User: Which surface does this antibody Fv cover on its target, an N4 Gp49/Sf6 Gp66 family protein from Paracoccus?

Target: MTAQTMQNTVTAPAIEANILSQEFINPPSVPHMTLCVLRLRNGFAVIGEAAPADLANFDADYGRQLARADAIRKIWPFEGYLLRETLSQSGAEG

Starting Fv: VH: EVQLQQPGPVLVKPGPSVKISCKASGFTFTSYNMHWVKQSHGKSLEWIGLVNPKSGKTYYNQQFKGKATLTVDTSSSTAYMDLNSLTSEDSAVYYCTRAPLEDLALDVWGTGTTVTVSS VL: QIVLTQSPALMAASPGEKVTITCSVSSSVYSWLIHWYQQKSETSPKPWIYGASNLASGVPVRFSGSGSGTSYSLTISSMEAEDAATYYCQQSLSLPLTFGGGTKLEIK

Predicted starting complex, target first:
């Protein structure tokens, strides 16, 4: 644990710094659905997904943005839990 | 502090073009998509398009293709929208706004530029 | 494109009343891509609720948002005079981005 992880809030820059790799997949059977796999530096992984409501308006680059954003928003509650656990072990709750 | 500064009201004649600036400060300009939104008097908000300031890629609402041209100047952290062939239908308030990648909400809005096209 | 239909278009509420504004969406949208904005006369829209239910910074806790799929709402548990404004819902799932027509909320 570094001094940076002793803060009492989760931040967007900290989440970005923890992302080791990203991968985008558009399955051939649903080519306008975009999947994003984010692997974190601790080995944990999340998957985000998005498909447009209107197939005629699919844009591959925007689809990648959506899928990545979906993956990132799934990281937030895990980081929040980890922070709460870390603070409880450092004596705030015993 | 995060800001998007736009010029004050402009009065223009039909026919020529107008270019509206949107000067960003307080954040890393190339890390956010820059969007433009039209609000006609007393009416709903219409999305015009966006520009990715890092790549320069643009996306337009089909209704504004040929009407609006979106550009950026990363050295001055400024986004631009050029409206051509002005008619009275172009009279509106125009906003620039940005979207963070994490939730894609339009989280900071410019001060707005009222364009009045008069005969 | 995705059409958002707000109801009512115009309403008034007395101080202390519960207010509910609805947003009906023509196609199902992931709730985290539905957003609400408050706009007062002569000012820019302000982010108000993002991802259907998360209050933007500085928004009073009397505001809440909910919904999923094609039906979303913004609720004020107890109307205050400062809440008089126009509220817009917006979707970010599909380009073009689209907004609801707005709900003008007035204080009685």
């Amino acid at each position: 644990m570094t001094a940076q992880t002793m803060q009492n809030t989760v931040t967007a820059p900290a989440i970005e710094a923890n992302i080791l790799s990203q991968e985008f997949i558009n399955p051939p059977s649903v080519p306008h659905m975009t999947l994003c796999v984010l692997r974190l530096r601790n080995g944990f992984a999340v998957i985000g997904e998005a498909a447009p409501a209107d197939l005629a308006n699919f844009d591959a680059d925007y689809g990648r943005q959506l899928a990545r954003a979906d993956a990132i928003r799934k990281i937030w509650p895990f980081e929040g839990y980890l922070l709460r656990e870390t603070l409880s072990q450092s004596g705030a709750e015993g | 502090e995060v800001q998007l500064q736009q010029p004050g009201p402009v009065l223009v004649k039909p026919g020529p073009s107008v270019k509206i600036s949107c000067k960003a400060s307080g954040f890393t300009f190339t890390s956010y998509n820059m969007h433009w939104v039209k609000q006609s008097h007393g009416k709903s908000l219409e999305w015009i398009g966006l520009v990715n300031p890092k790549s320069g890629k643009t996306y337009y609402n089909q209704q504004f293709k040929g009407k609006a041209t979106l550009t950026v100047d990363t050295s001055s952290s400024t986004a631009y929208m050029d409206l051509n062939s002005l008619t009275s239908e172009d009279s509106a308030v125009y906003y620039c706004t940005r979207a963070p990648l994490e939730d894609l909400a339009l989280d900071v809005w410019g001060t707005g530029t009222t364009v009045t096209v008069s005969s | 494109q995705i059409v958002l239909t707000q109801s009512p278009a115009l309403m008034a509420a007395s101080p202390g009343e519960k207010v509910t504004i609805t947003c009906s969406v023509s196609s199902s949208v992931y709730s985290w891509l539905i957003h609400w904005y408050q706009q007062k006369s002569e000012t820019s829209p302000k982010p108000w609720i993002y991802g259907a239910s998360n209050l933007a910074s500085g928004v009073p806790v009397r505001f809440s948002g909910s919904g999923s799929g094609t039906s979303y709402s913004l609720t004020i548990s107890s109307m205050e005079a400062e809440d008089a404004a126009t509220y817009y819902c917006q979707q970010s799932l599909s380009l073009p981005l689209t907004f609801g027509g707005g709900t003008k909320l007035e204080i009685k």

Advisor: It covers a helix face running from Asp61 to Arg73 and the neighbouring strand and loop around Ala50 to Asp59. All structures and binding outcomes here come from computation, not experiment. H: and L: mark the binder's heavy and light chains, numbered sequentially, and unprefixed residues belong to the target. Each mutant is compared with the reference, the best design so far.

User: What does L:S94L do?

Advisor: This mutant is expected to be a much weaker binder. In CDR-L3, L:Ser94 hydrogen-bonds to the backbone of Ala53. Leucine lies against Pro52 and Asp54 instead, the pose shifts, and other light-chain contacts with Ala53 and Glu49 disappear. A bulky hydrophobic group probably fits poorly beside this loop.

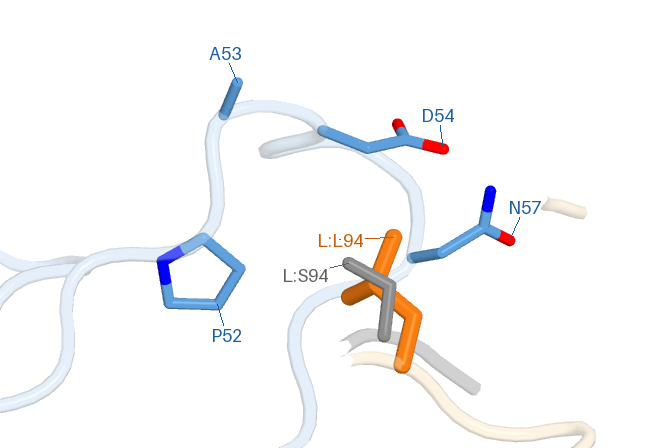
L:S94L near Pro52, Ala53, Asp54 and Asn57, with the old side chain gray, the new one orange and target residues blue. Here and below, any dashes link polar atoms that lie close in one sampled model; some don't hold up in repeat predictions, and the text doesn't count them.

User: And L:P96E?

Advisor: A much weaker binder is expected. L:Pro96, also in CDR-L3, only grazes Asn57, and with glutamate the complex cannot be placed reliably. The added negative charge may be unwelcome near a loop carrying Asp54 and Asp59.

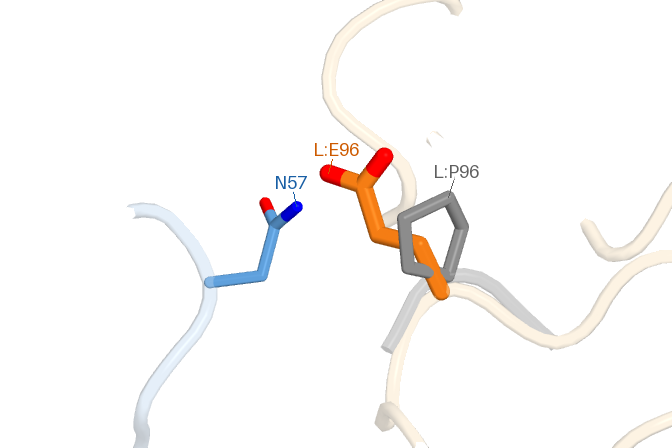
L:P96E beside Asn57, overlaid on the reference pose.

User: How does L:L93H fare?

Advisor: It is expected to be a stronger binder and becomes the reference. Leucine rests against Pro52 and Ala53, whereas histidine keeps the Ala53 contact and hydrogen-bonds to the backbone of Ala51. Its ring nitrogens plausibly suit the loop's exposed backbone. Elsewhere, H:Tyr59 moves from Asp59 to Asp61, and L:Tyr30 loses its hydrogen bond to Glu49.

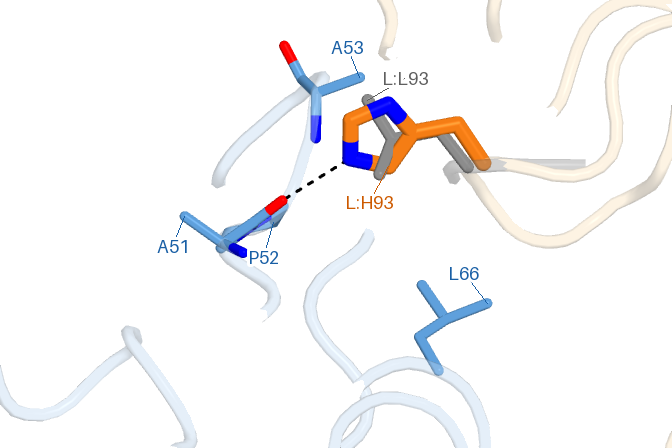
L:L93H with Ala51, Pro52, Ala53 and Leu66.

User: What about H:L104F + L:L97W?

Advisor: The pair is expected to make a stronger binder, and both edits are carried forward. In CDR-H3, H:Leu104 contacts only Leu66, while phenylalanine spreads across Tyr62, Gln65, Leu66 and Ala69. In CDR-L3, L:Leu97 just brushes Tyr62, while tryptophan presses against it and adds a hydrogen bond. H:Tyr59 loses its packing with Asp61. Larger rings seem to cover this helix face better, though neither edit can take sole credit.

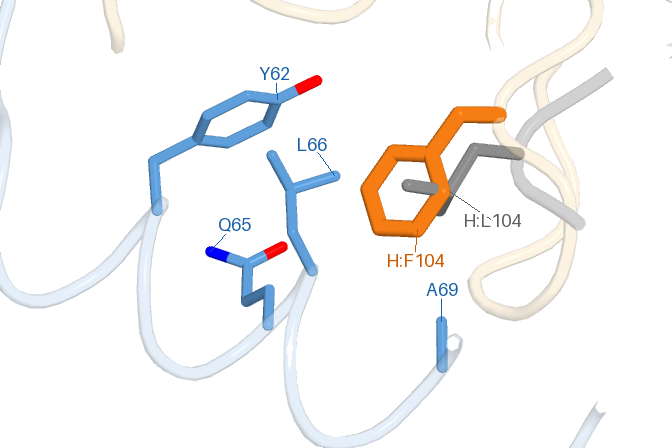
H:L104F with Tyr62, Gln65, Leu66 and Ala69.

User: What comes of H:K54D + H:L101A?

Advisor: Expected binding is about the same, so the reference stays. Neither lysine nor aspartate at H:54 in CDR-H2 holds a lasting contact, and leucine and alanine at H:101 in CDR-H3 both merely skim Ala69. L:Ser27 picks up Ala53, but the edited positions seem peripheral in this pose.

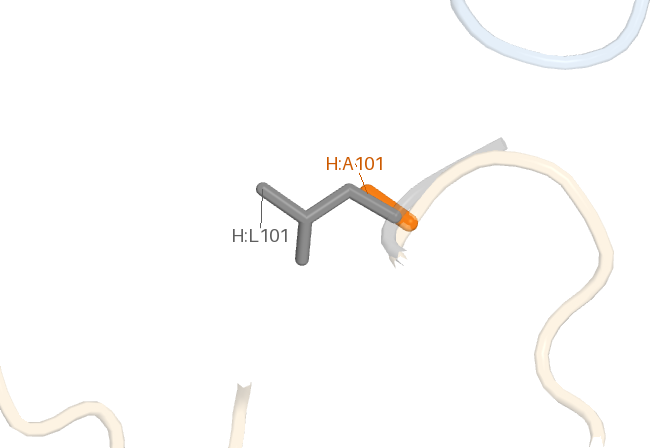
H:L101A, with no target residue near enough to be drawn.

User: And H:F104I + L:Y30W + L:L95R?

Advisor: This is expected to be a far weaker binder, and no dependable pose emerges. The edits remove the H:Phe104 ring from the helix, the CDR-L1 tyrosine that contacts Ala50 and hydrogen-bonds to the Ala51 backbone, and the CDR-L3 leucine against Tyr62. Any of these could be responsible.

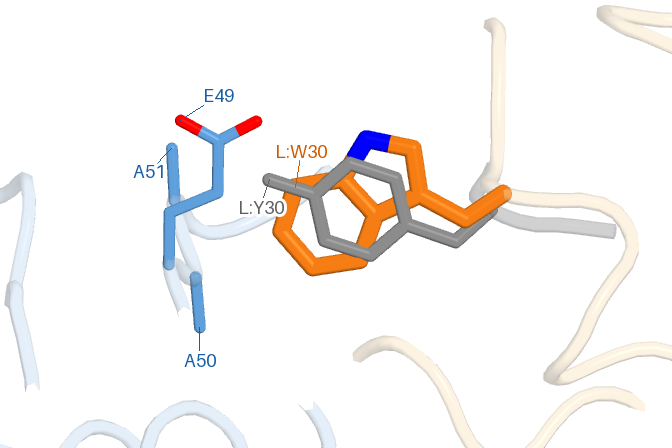
L:Y30W with Glu49, Ala50 and Ala51, overlaid on the reference pose.

User: What happens with L:H93F?

Advisor: The expectation is a weaker binder. Phenylalanine sits against Ala51 and Pro52 but cannot make histidine's hydrogen bond to the Ala51 backbone. L:Tyr30 regains Glu49, while the H:Lys57 salt bridge to Asp61 and the L:Ile2 contact with Ala53 go. Since histidine outperforms both leucine and phenylalanine, its polarity probably matters more than bulk.

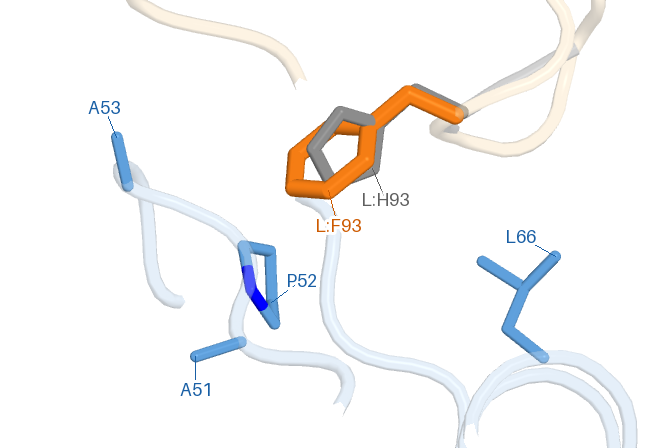
L:H93F with Ala51, Pro52, Ala53 and Leu66.

User: How about H:Y59N + H:F104L + L:L95V?

Advisor: Together they are expected to give a much weaker binder. In CDR-H2, H:Tyr59 lies against Asp59 and hydrogen-bonds to Asp61, whereas asparagine only bonds to Asp59. Leucine at H:104 trades broad helix coverage for glancing contact with Tyr62 and Leu66. Valine at L:95 still meets Tyr62, and H:Glu102 gains Ile72. The lost aromatic rings are the likelier causes, but their effects cannot be separated.

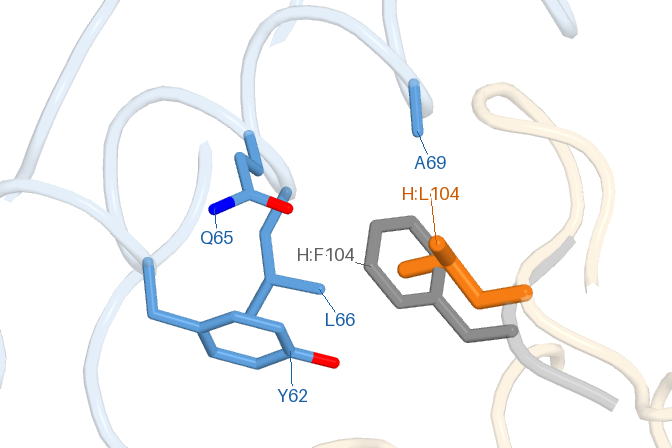
H:F104L with Tyr62, Gln65, Leu66 and Ala69.

User: What does L:P96I do?

Advisor: No real change in binding is expected, and the reference stands. Isoleucine gives up proline's faint contact with Asn57, and L:Ile2 leaves Ala53. Proline itself appears dispensable, which suggests that glutamate's problem here is its charge.

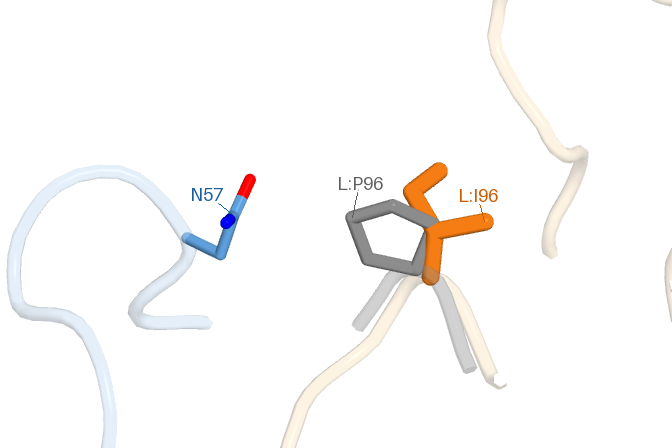
L:P96I beside Asn57.

User: And L:S92Q?

Advisor: That mutant is expected to be a weaker binder. This CDR-L3 position hydrogen-bonds to Tyr62 through its own backbone with either residue. L:Ser94 gains Asn57 and L:Ile2 loses Ala53, which does not clearly explain the decline. The longer side chain may crowd the binder's loop.

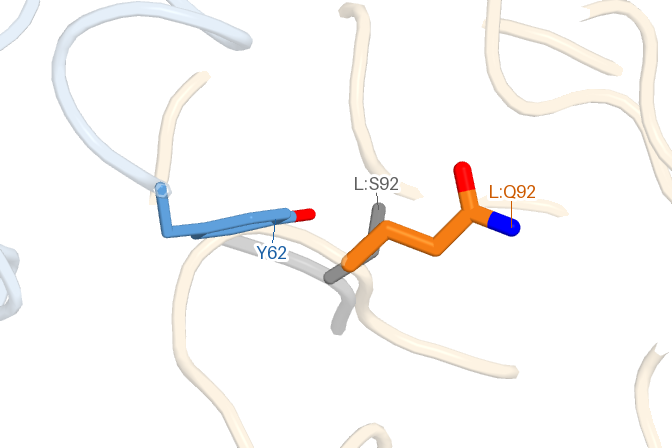
L:S92Q beside Tyr62.

User: What is the outcome for H:K57R?

Advisor: It is expected to bind about as well as the reference and is not kept. Arginine preserves this CDR-H2 salt bridge to Asp61 and adds some packing against it. Either positive side chain appears to serve.

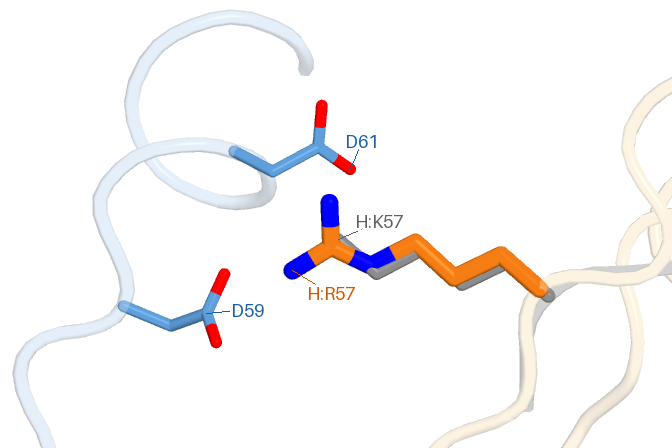
H:K57R with Asp59 and Asp61.

User: How does L:S94N compare?

Advisor: Expected affinity stays level, so serine remains. Asparagine keeps the hydrogen bond to the Ala53 backbone, adds one to the Asp54 backbone, and nestles against Pro52, Ala53 and Asn57. L:Ser27 also reaches Ala53. Unlike leucine, this polar residue is accommodated, though its new bonds may only repay the cost of displacing water.

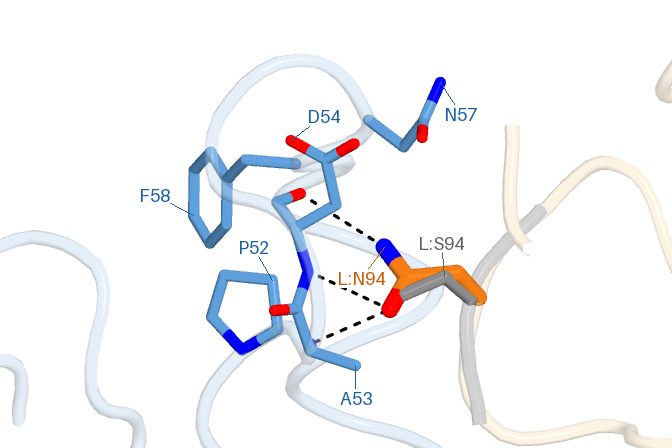
L:S94N with Pro52, Ala53, Asp54, Asn57 and Phe58.

User: What about L:L95V alone?

Advisor: Neither a stronger nor a weaker binder is expected, and the reference holds. Valine contacts Tyr62 as leucine does, and H:Tyr59 now touches Tyr62 and hydrogen-bonds to its backbone. This points to the heavy-chain edits as the trouble in H:Y59N + H:F104L + L:L95V.

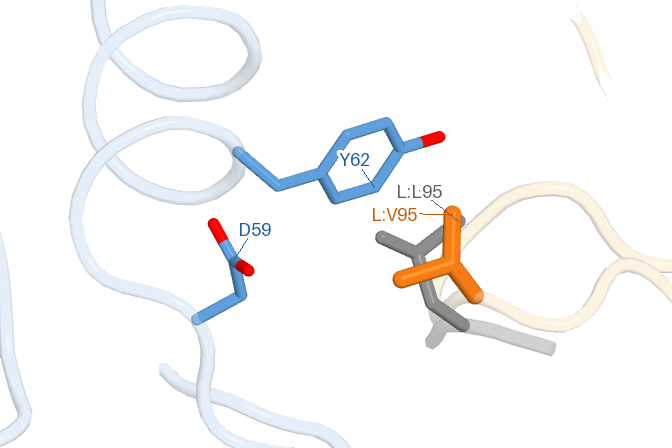
L:L95V with Asp59 and Tyr62.

User: And H:E102L + L:S94G?

Advisor: Binding is expected to be roughly unchanged, so neither is kept. In CDR-H3, H:Glu102 sits near the like-charged Glu16, and leucine replaces that pairing with contacts to Ala69 and Ile72. Glycine at L:94 loses the Ala53 hydrogen bond, and L:Ser27 takes over from L:Ile2 against Ala53. A gain and a loss may cancel, or both may be minor.

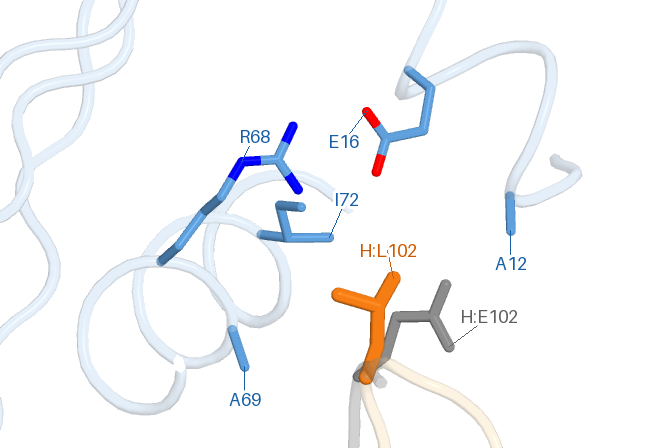
H:E102L with Ala12, Glu16, Arg68, Ala69 and Ile72.

User: What comes of H:F104T + L:S92N + L:L95Y?

Advisor: A far weaker binder is expected, with no trustworthy placement on the target. In the reference, each of these positions contacts Tyr62. Threonine is too small to reproduce the phenylalanine's coverage, while asparagine and tyrosine add bulk. The surroundings of Tyr62 are probably disrupted, though no single edit can be blamed.

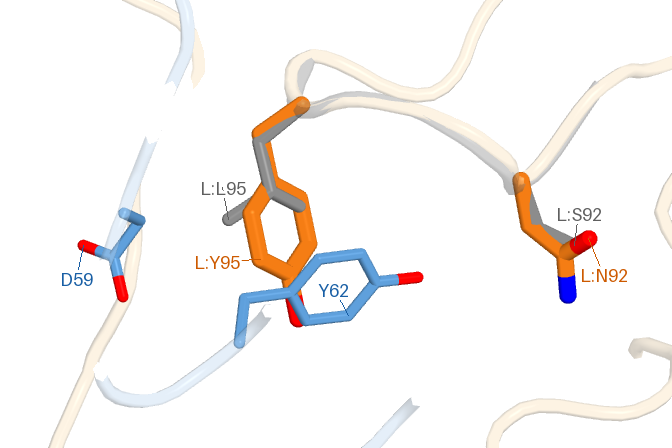
L:L95Y + L:S92N with Asp59 and Tyr62, overlaid on the reference pose.

User: How does H:F104L + L:L33P + L:W97F fare?

Advisor: It is expected to be a much weaker binder, and its pose is uncertain. The edits shrink H:Phe104, replace the CDR-L1 leucine touching Leu66 with backbone-constraining proline, and remove the indole that hydrogen-bonds to Tyr62. Each could loosen the hold on the helix.

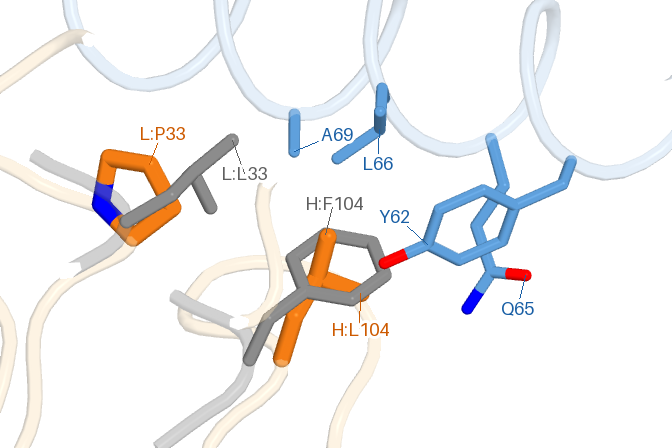
H:F104L + L:L33P with Tyr62, Gln65, Leu66 and Ala69.

User: What about H:K57N + L:S94N?

Advisor: The expected strength matches the reference, which is retained. Asparagine at H:57 loses the Asp61 salt bridge and finds no lasting replacement. L:Asn94 fits against Pro52, Ala53 and Asn57 and hydrogen-bonds to the backbone of Ala53, Asp54 and Asn57, while L:Ser27 gains Ala53. Since L:S94N alone is neutral, the salt bridge seems to contribute little.

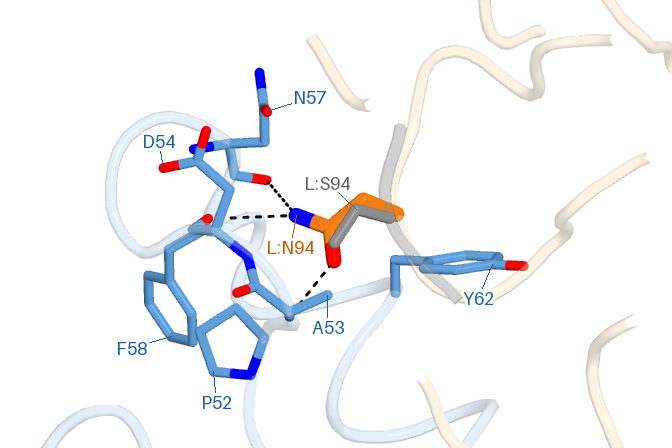
L:S94N with Pro52, Ala53, Asp54, Asn57, Phe58 and Tyr62.

User: And H:S31I + H:P100R + L:I34L?

Advisor: This mutant is expected to be a stronger binder and becomes the reference. In CDR-H1, H:Ser31 has no stable partner, whereas isoleucine reaches Ala12, Pro13 and Glu16 on another helix. H:Leu101 now meets Ala12 and Glu16 too, H:Asn33 hydrogen-bonds to Gln65, and L:Ile2 leaves Ala53. H:100 in CDR-H3 and L:34 in CDR-L1 hold no lasting target contact before or after. The wider footprint plausibly explains the gain, but those two edits could help by shaping their loops.

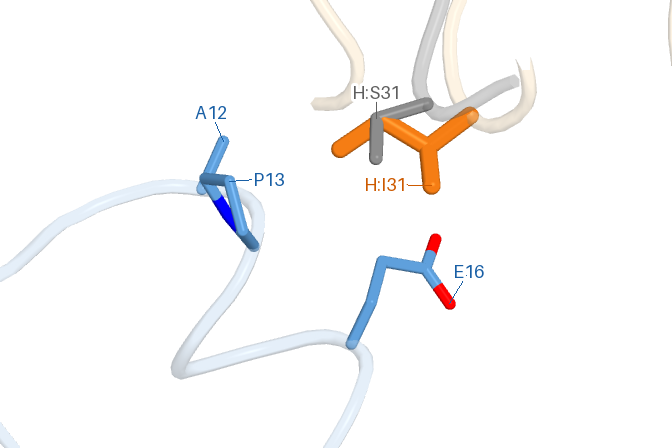
H:S31I with Ala12, Pro13 and Glu16, the earlier binder overlaid on the mutant's pose.

User: Which design is best overall?

Advisor: The one carrying H:S31I + H:P100R + H:L104F + L:I34L + L:L93H + L:L97W. It is expected to be a much stronger binder than the start, and its interface is predicted with confidence.

Final Fv: VH: EVQLQQPGPVLVKPGPSVKISCKASGFTFTIYNMHWVKQSHGKSLEWIGLVNPKSGKTYYNQQFKGKATLTVDTSSSTAYMDLNSLTSEDSAVYYCTRARLEDFALDVWGTGTTVTVSS VL: QIVLTQSPALMAASPGEKVTITCSVSSSVYSWLLHWYQQKSETSPKPWIYGASNLASGVPVRFSGSGSGTSYSLTISSMEAEDAATYYCQQSHSLPWTFGGGTKLEIK

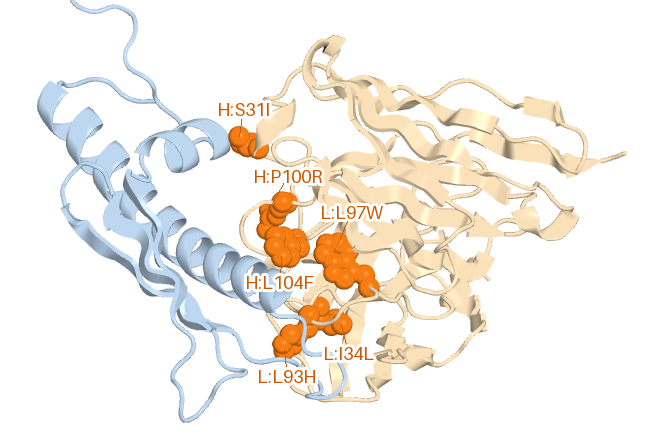
The final complex, with the target pale blue, the binder pale orange and side chains that differ from the start as orange spheres.

User: So what does this target want from a binder?

Advisor: The predictions favor aromatic and hydrophobic coverage of the helix around Tyr62 and Leu66. H:Phe104 and L:Trp97 sit at its centre, supported by L:Leu33, L:Trp32 against Ala69, Asp70 and Arg73, and leucine or valine at L:95. H:Asn33 and H:Tyr59 supply hydrogen bonds to Gln65, and the tyrosine also bonds to Asp61.

Around Ala51, they favor rings that can hydrogen-bond to the target's backbone, namely L:His93 and L:Tyr30. The best design also extends nonpolar contact to the Ala12 helix through H:Ile31 and H:Leu101, while H:Glu102 lies against Ile72, Arg73 and Trp76. H:57 is permissive, and L:94 accepts small or polar residues.

They disfavor leucine at L:94, glutamate at L:96, glutamine in place of the small L:Ser92, and purely hydrophobic residues at L:93. Every mutant that replaces H:Phe104 is expected to bind much more weakly, always alongside other edits, so keeping that ring is the prudent choice.